Reading the interface between a minibinder and the toxin Doc

The target is the toxin Doc from Micrococcales, possibly a single domain of it: MTFEHLSTSDLLFLFARVEGFRPLVRDLGALESAVERPKTTFGGHSLYPTLSLAAAALMEAINQNHPLVDGNKRLSWIGVAAMYALAGHRNPVVPSDDIVSLTLSVVQHELTLEEIAGELDRLLRKPDGNG

The starting binder has 87 residues: SILDELERELFEALKEGDKDGAVEVGVKMMREAFRRLGEEDEISEEKIRKFFAEAYPHSQFLRGLARLMKKDPEAFKEIIMLLLRNQ

Predicted starting complex, target first:
């Protein structure tokens, strides 16, 4: 499955574009680590070989690593939405309650990675044609 | 094809450090996307140029956009329009 990863500078650019201000980075190492987690390989194979798994890994890593002074939940959603959009899943209308609920569950360690990935697909994947 | 050429031109501009070239390809991509959709361009070329100039340093994102344009011009246009609305 082909999809795009985002760099640290991509995420910060996108955050600033969406929010209208640049976020204050608390821990750049934590941010870089979160950005790299979706790209992790093991034995030459991607640990997160699909769009939904890679996006879930990014979301989890940002929210767990807490790299910004403020706006970490927002950053993680912007990154995930951008990954899906670049894969051709046009910006669907996602209810705010669903975004908040998923994000809180991720922060509180209530979901497995696969459960996060399933929710992202439910919320962001356009209906068939891009399977 | 035109989409293949636009992708190649963007990748080459980024590789060569040609910011003005990358911005110009971005404009061409938006024009082509509007043309394919049968839509009139309702956003100024100036705003499109500004977006690509600001995005230029974020080359992974721009490469992702170029690949998306080749695959799905409508999705490409929708992302750009969304990001322009928040200016």
């Amino acid at each position: 499955m082909t999809f795009e990863h985002l760099s640290t500078s991509d995420l910060l650019f996108l955050f600033a574009r969406v929010e209208g201000f640049r976020p204050l980075v608390r821990d750049l190492g934590a941010l870089e680590s979160a950005v790299e987690r979706p790209k992790t390989t093991f034995g030459g194979h991607s640990l997160y070989p699909t769009l939904s798994l890679a996006a879930a890994a990014l979301m989890e890593a940002i929210n767990q690593n807490h790299p910004l002074v403020d706006g970490n939940k927002r950053l993680s959603w912007i990154g995930v939405a951008a990954m899906y959009a670049l894969a051709g899943h046009r910006n669907p209308v996602v209810p705010s309650d669903d975004i908040v609920s998923l994000t809180l569950s991720v922060v509180q360690h209530e979901l497995t990675l696969e459960e996060i990935a399933g929710e992202l697909d439910r919320l962001l994947r356009k209906p068939d044609g891009n399977g | 094809s035109i989409l293949d050429e636009l992708e190649r031109e963007l990748f080459e501009a980024l590789k060569e450090g040609d910011k003005d070239g990358a911005v110009e390809v971005g404009v061409k991509m938006m024009r082509e996307a509007f043309r394919r959709l049968g839509e009139e361009d309702e956003i100024s070329e100036e705003k499109i140029r500004k977006f690509f100039a600001e995005a230029y340093p974020h080359s992974q994102f721009l490469r992702g956009l170029a690949r998306l344009m080749k695959k799905d011009p409508e999705a490409f246009k929708e992302i750009i329009m969304l990001l322009l609305r928040n200016q």

The site on the target includes a helical stretch carrying Ser9, Asp10, Phe13, Leu14 and Arg17, a second helix carrying Ala85, Leu86 and Ala87, and loop residues such as Glu4, His5 and Arg90. The binder faces it mainly with its third, fourth and fifth helices. All structures and binding effects here are computed predictions, not experimental findings.

Each trial mutates the binder and is compared with the working design, the best so far. Its mutations are carried forward only if predicted binding improves.

Does binding rise after Asp72Glu/Leu84Phe?

Prediction: No, it falls sharply. Asp72, in a binder loop, forms a salt bridge with the target's Lys126, whereas the longer glutamate rests against the target's Gly88. Position 84 only grazes the target's Arg17 with either side chain. The lost bridge may contribute, but neighbouring contacts shift too, and the cause is unclear.

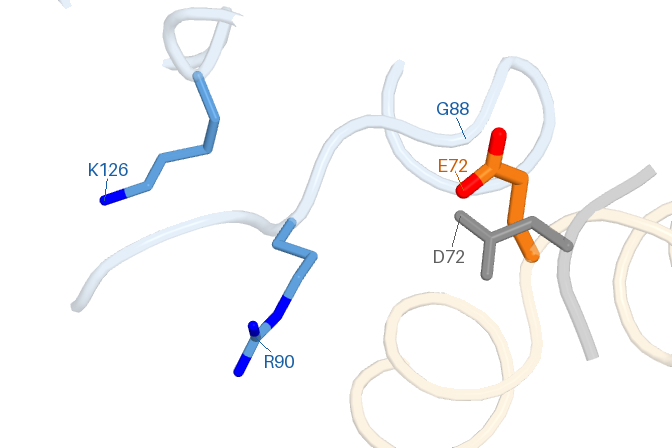
Asp72Glu beside the target's Gly88, Arg90 and Lys126, with the old side chain gray, the new one orange and target residues blue. These views use one predicted model apiece and draw its polar contacts as dashes; the discussion ignores those that don't recur across predictions.

Does the Glu54Pro/Gln60Lys variant bind more tightly or more loosely than the working design?

Prediction: Far more loosely. Glu54 pairs with the target's Arg17, and Gln60 hydrogen-bonds to the backbone of the target's His5. The variant has no reliable modelled position on the target, so its contacts cannot be read. Proline lacks a backbone NH and could disrupt the third helix.

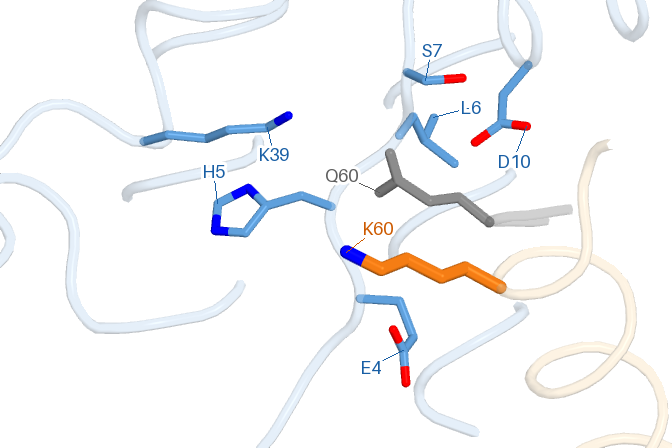
Gln60Lys near the target's Glu4, His5, Ser7 and Asp10.

Is His58Phe/Asp72Ser deleterious to binding?

Prediction: Yes, strongly. His58, in a binder loop, hydrogen-bonds to both the side chain and the backbone of the target's Ser9. Phenylalanine keeps the packing against the target's Ser9 and Phe13, but its ring has no polar atoms to make those bonds. Ser72 also gives up the salt bridge to the target's Lys126, so either loss could matter.

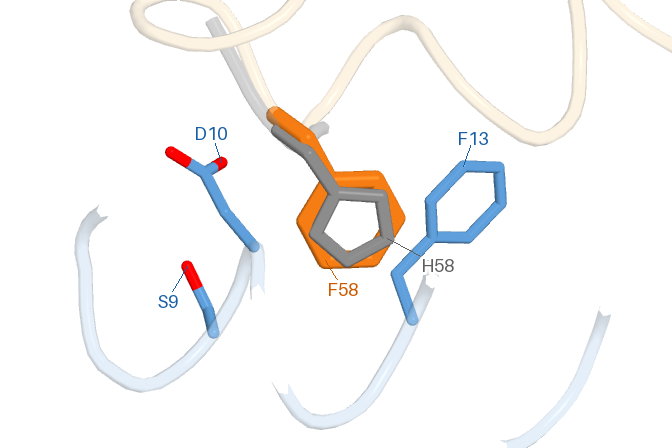
His58Phe with the target's Ser9, Asp10 and Phe13.

Does the His58Asn/Leu83Phe variant bind less or more avidly?

Prediction: Much less avidly. Asn58 keeps one hydrogen bond to the target's Ser9 but trades the other for one to the backbone of Asp10, while the binder's Phe61 loses its own backbone bond to that aspartate. Phe83, on the fifth helix, retains the leucine's contacts with the target's Leu14 and Arg17 and adds Val18. An added contact need not mean a better fit.

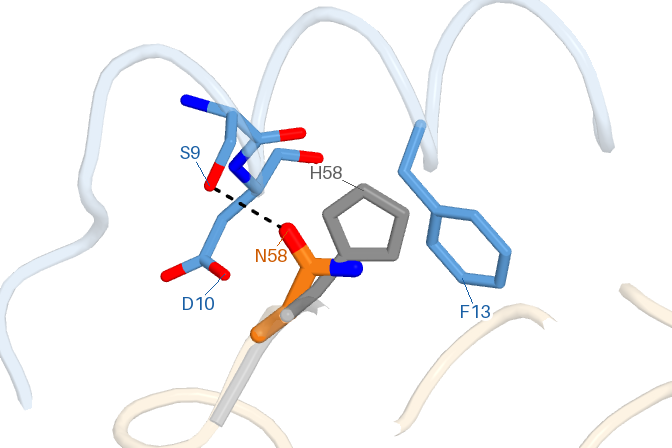
His58Asn with the target's Ser9, Asp10 and Phe13.

Does Gly64Ala/Lys71Arg improve, impair or maintain binding?

Prediction: It likely improves it. Gly64, on the fourth helix, hardly reaches the target, while alanine's methyl group nestles against the target's Glu4 and Leu86. Alanine also favors a helix more than glycine does. Arg71 hydrogen-bonds to the backbone of the target's Leu86, where lysine reached Ala87, and the binder's Glu78 gains a salt bridge to the target's Arg90. Either mutation could be responsible, and both enter the working design.

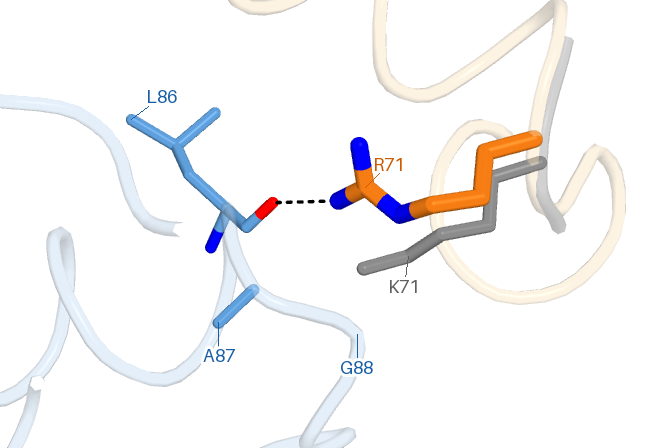
Lys71Arg with the target's Leu86, Ala87 and Gly88.

Is binding stronger after Glu54Asn/Arg67His?

Prediction: No, it is much weaker. Two salt bridges disappear, from Glu54 to the target's Arg17 and from Arg67 to the target's Glu4. The shorter replacements, neutral or mostly so, only brush their former partners. Some packing is lost elsewhere too, and the trial cannot apportion the damage.

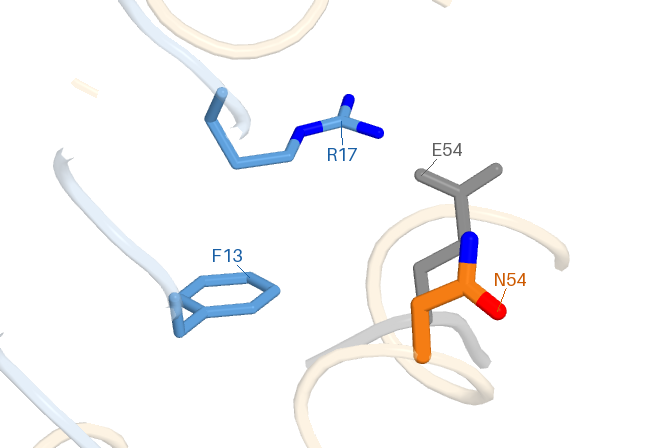
Glu54Asn with the target's Phe13 and Arg17.

Does Arg67Glu/Gln87Lys tighten or loosen binding?

Prediction: It loosens it greatly. Glu67 puts a negative charge beside the target's Glu4, turning an attraction into a probable repulsion. At the binder's tail, Gln87 lies against the target's Arg17, which the positive lysine scarcely reaches. Both mutations plausibly work against the local charge.

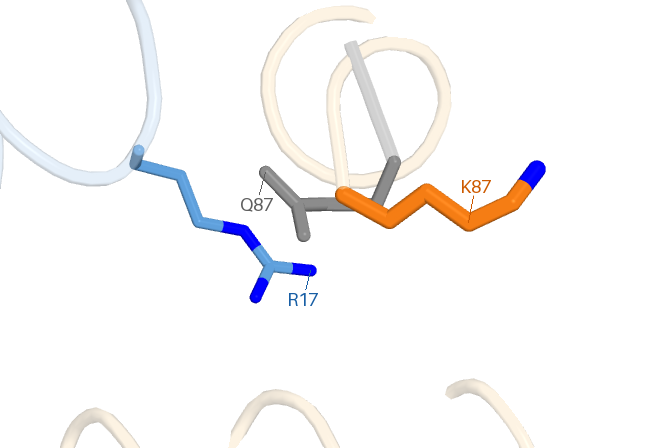
Gln87Lys with the target's Arg17.

Is Leu68Ala/Leu83Phe harmful to binding?

Prediction: Yes, very. Ala68, on the fourth helix, still touches the target's Leu86. Phe83 again reaches the target's Val18, but now loses both the packing and the backbone hydrogen bond that leucine had with the target's Arg17. Two poor variants share this phenylalanine, which suggests the ring fits badly, although neither tests it alone.

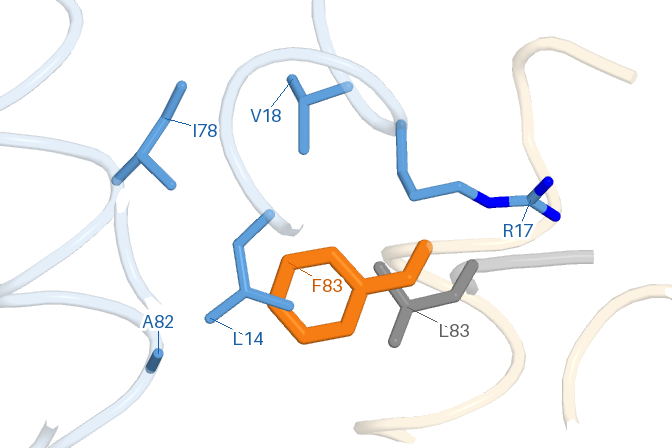
Leu83Phe with the target's Leu14, Arg17 and Val18.

Is the Ala64Ser/Ile79Val variant a less or more avid binder?

Prediction: Less avid. Ser64 adds a hydrogen bond to the target's Glu4 but places a hydroxyl against the nonpolar Leu86. Val79, one carbon smaller than isoleucine, keeps the target's Ala85 and loses Leu86. A poorer nonpolar covering of that leucine may outweigh the new bond.

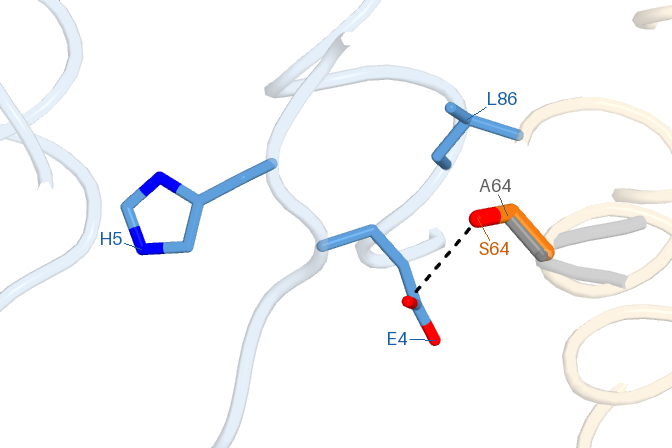
Ala64Ser with the target's Glu4, His5 and Leu86.

Is binding improved, impaired or maintained by Ala64Phe/Glu78Met?

Prediction: Likely impaired, and severely. No dependable bound arrangement emerges, so the reasons rest on the old contacts. Ala64 sits close against the target's Glu4 and Leu86, where a ring may find no room, and methionine cannot reproduce Glu78's salt bridge to the target's Arg90.

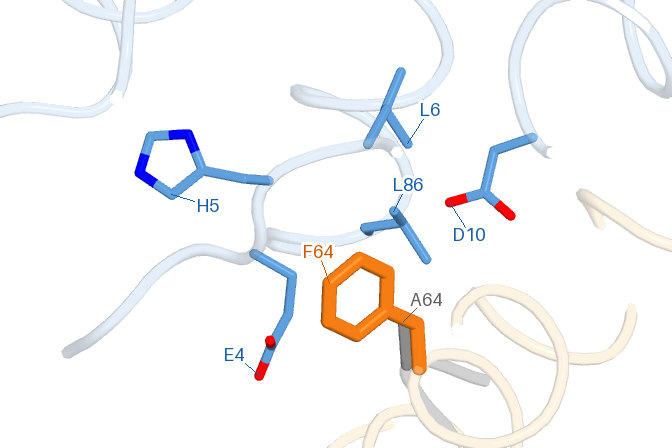
Ala64Phe near the target's Glu4, Leu6, Asp10 and Leu86.

Does binding increase with Leu68Phe/Asp72Glu?

Prediction: No, it drops steeply. Phe68 spreads from the target's Leu86 onto Ala85 and Gly88. Asp72, which in the working design now pairs with the target's Arg90, becomes a glutamate that pairs with Lys126. The binder's Glu74 and Ala75 lose their packing on the target's Arg90 and Gly88, respectively, so the larger side chains may be crowding this edge.

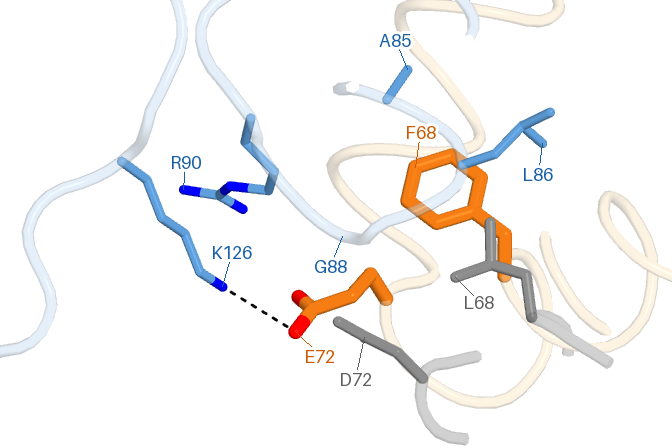
Leu68Phe/Asp72Glu with the target's Ala85, Leu86, Gly88, Arg90 and Lys126.

Does the Phe61Val/Leu65Ser variant hold the target more tightly or more loosely?

Prediction: Far more loosely. Phe61, on the fourth helix, spans the target's Asp10, Phe13, Leu14 and Leu86, but valine reaches only Asp10. Leu65 also leans on the target's Leu86, while serine makes no lasting contact. Together the mutations probably hollow out the hydrophobic centre of the interface.

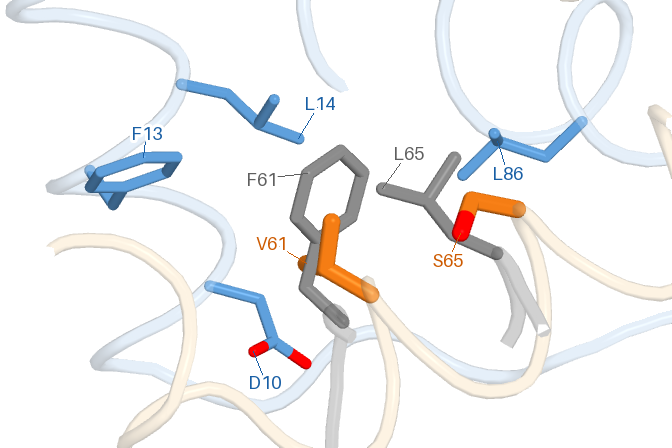
Phe61Val/Leu65Ser with the target's Asp10, Phe13, Leu14 and Leu86.

Is His58Phe/Leu65Lys detrimental to binding?

Prediction: Yes, highly. The model cannot place this variant on the target with confidence. Phenylalanine again cannot supply the histidine's hydrogen bonds to the target's Ser9, and lysine brings a charge to a position that packed against the target's Leu86. Either could be costly.

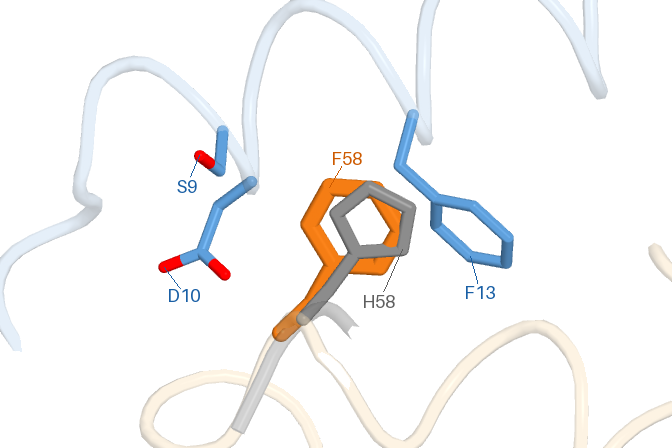
His58Phe near the target's Ser9, Asp10 and Phe13.

Does Leu14Val/Phe34Met make the binder less or more avid?

Prediction: About equally avid. These binder positions lie on the first and second helices and make no persistent target contact before or after. Both remain hydrophobic, and the fold presumably accommodates them. The working design is unchanged.

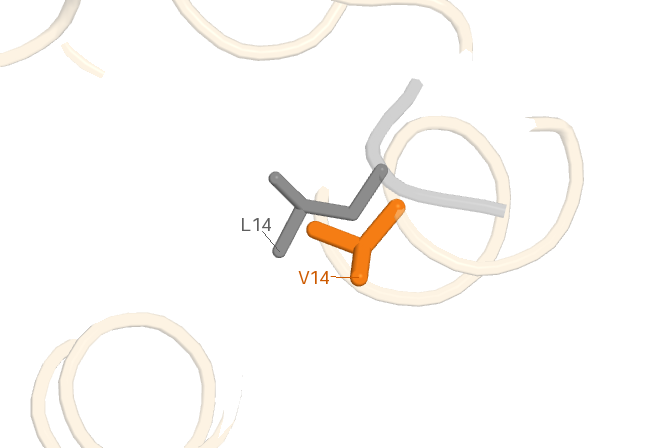
The binder's Leu14Val, with no target residue close enough to draw.

Would Asp72Ser/Ile79Tyr improve, impair or maintain binding?

Prediction: It likely improves it. Tyr79, on the fifth helix, keeps the isoleucine's contacts with the target's Ala85 and Leu86 and extends to Ala82. Alanines leave a shallow nonpolar surface that can suit a ring. Ser72 gives up the salt bridge to the target's Arg90, while the binder's Arg71 gains packing on the target's Ala87.

The tyrosine is the more obvious explanation, but it is not isolated. Serine's presence here also hints that His58Phe was the trouble when those two were paired. Both mutations join the working design.

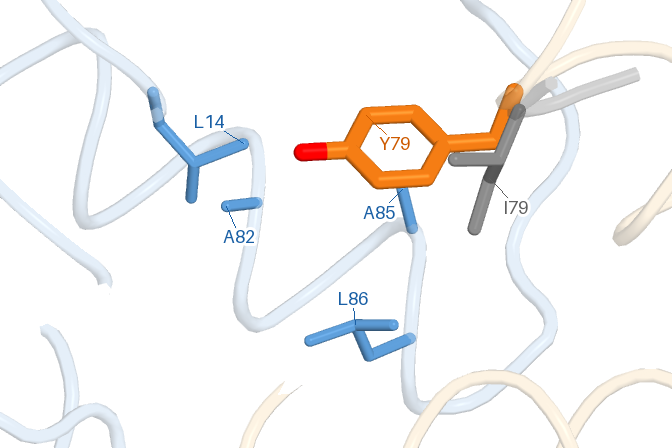
Ile79Tyr with the target's Leu14, Ala82, Ala85 and Leu86.

Does binding rise after Leu37Ala/Glu54Leu?

Prediction: No, it stays about flat. Position 37, on the second helix, has no stable target contact either way. Leu54 loses the salt bridge to the target's Arg17 and only skims that residue and Phe13. The bridge thus looks dispensable here, so its loss is unlikely to be the whole explanation for the proline and asparagine variants.

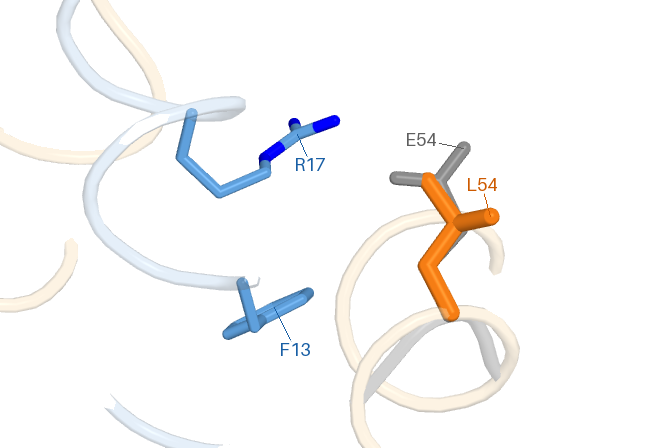
Glu54Leu with the target's Phe13 and Arg17.

Does the Phe61Leu/Leu82Glu variant bind more tightly or more loosely?

Prediction: Neither; it binds about as well. Leu61 still reaches the target's Asp10, Phe13, Leu14 and Leu86, and makes a backbone hydrogen bond to Asp10. The binder's position 82 has no regular target contact as leucine or glutamate. Compared with the valine variant, this suggests that position 61 needs hydrophobic reach more than an aromatic ring.

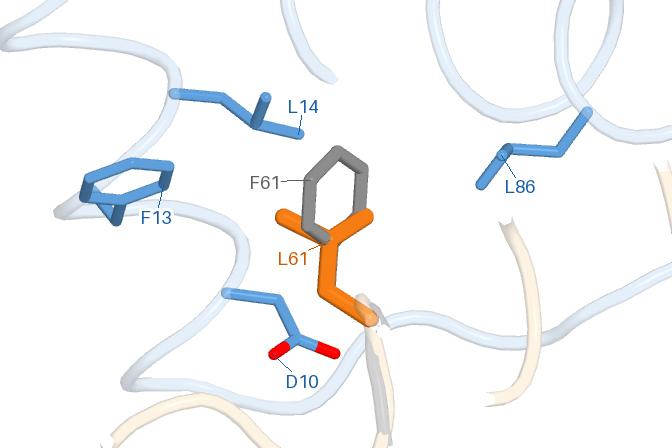
Phe61Leu with the target's Asp10, Phe13, Leu14 and Leu86.

Is Glu46Lys/Leu68Ala deleterious to binding?

Prediction: No, it is roughly neutral. Position 46, on the third helix, does not engage the target with either charge. Ala68 keeps contact with the target's Leu86, and the binder's Arg71 gains a salt bridge to the target's Glu4. Tolerance of this alanine points further toward Phe83 as the problem in Leu68Ala/Leu83Phe, although the working design has changed since.

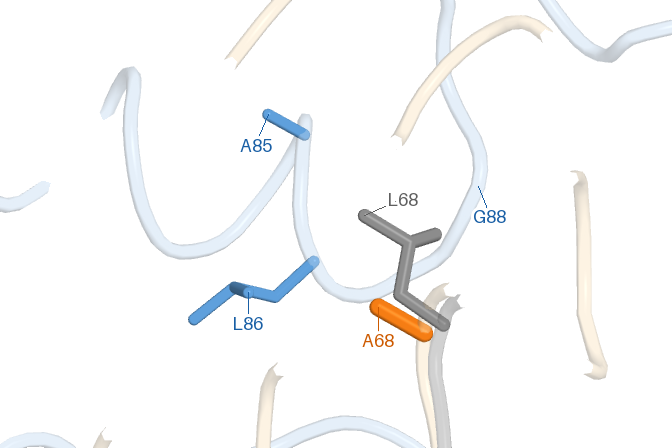
Leu68Ala with the target's Ala85, Leu86 and Gly88.

The best design overall carries Gly64Ala/Lys71Arg/Asp72Ser/Ile79Tyr. It is predicted to bind better than the starting binder, with a confidently modelled interface: SILDELERELFEALKEGDKDGAVEVGVKMMREAFRRLGEEDEISEEKIRKFFAEAYPHSQFLRALARLMKRSPEAFKEYIMLLLRNQ

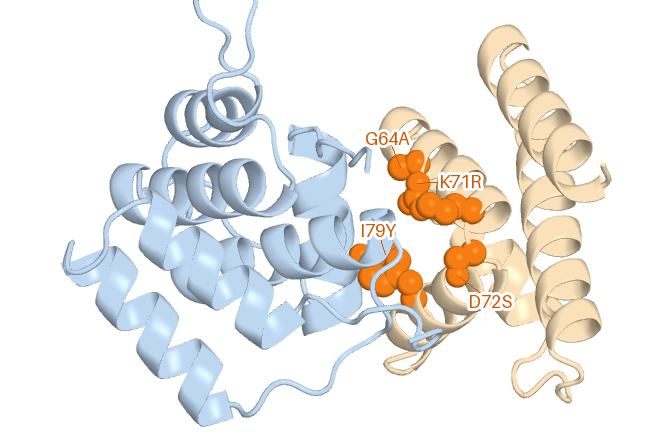
The final complex, with the target pale blue, the binder pale orange and the side chains that differ from the start as orange spheres.

The predictions favor a binder that covers the target's nonpolar patch of Phe13, Leu14, Ala82, Ala85 and Leu86 with well-sized side chains. That means phenylalanine or leucine at binder position 61, a small alanine at 64, leucine at 65 and 83, and tyrosine at 79. Position 68 accepts leucine or alanine.

Around that patch, they favor His58 bonding to the target's Ser9, Gln60 to the backbone of His5, Arg67 facing Glu4, Arg71 reaching the backbone of Leu86, and Glu74 and Glu78 facing Arg90. Salt bridges from binder positions 54 and 72 appear optional.

Because the mutations came in pairs, the cautions are inferences. The predictions disfavor phenylalanine at 58, 64, 68 or 83, smaller side chains such as valine at 61 or 79, polar residues at 64 or 65, glutamate at 72, proline within the third helix, and a negative charge facing the target's Glu4.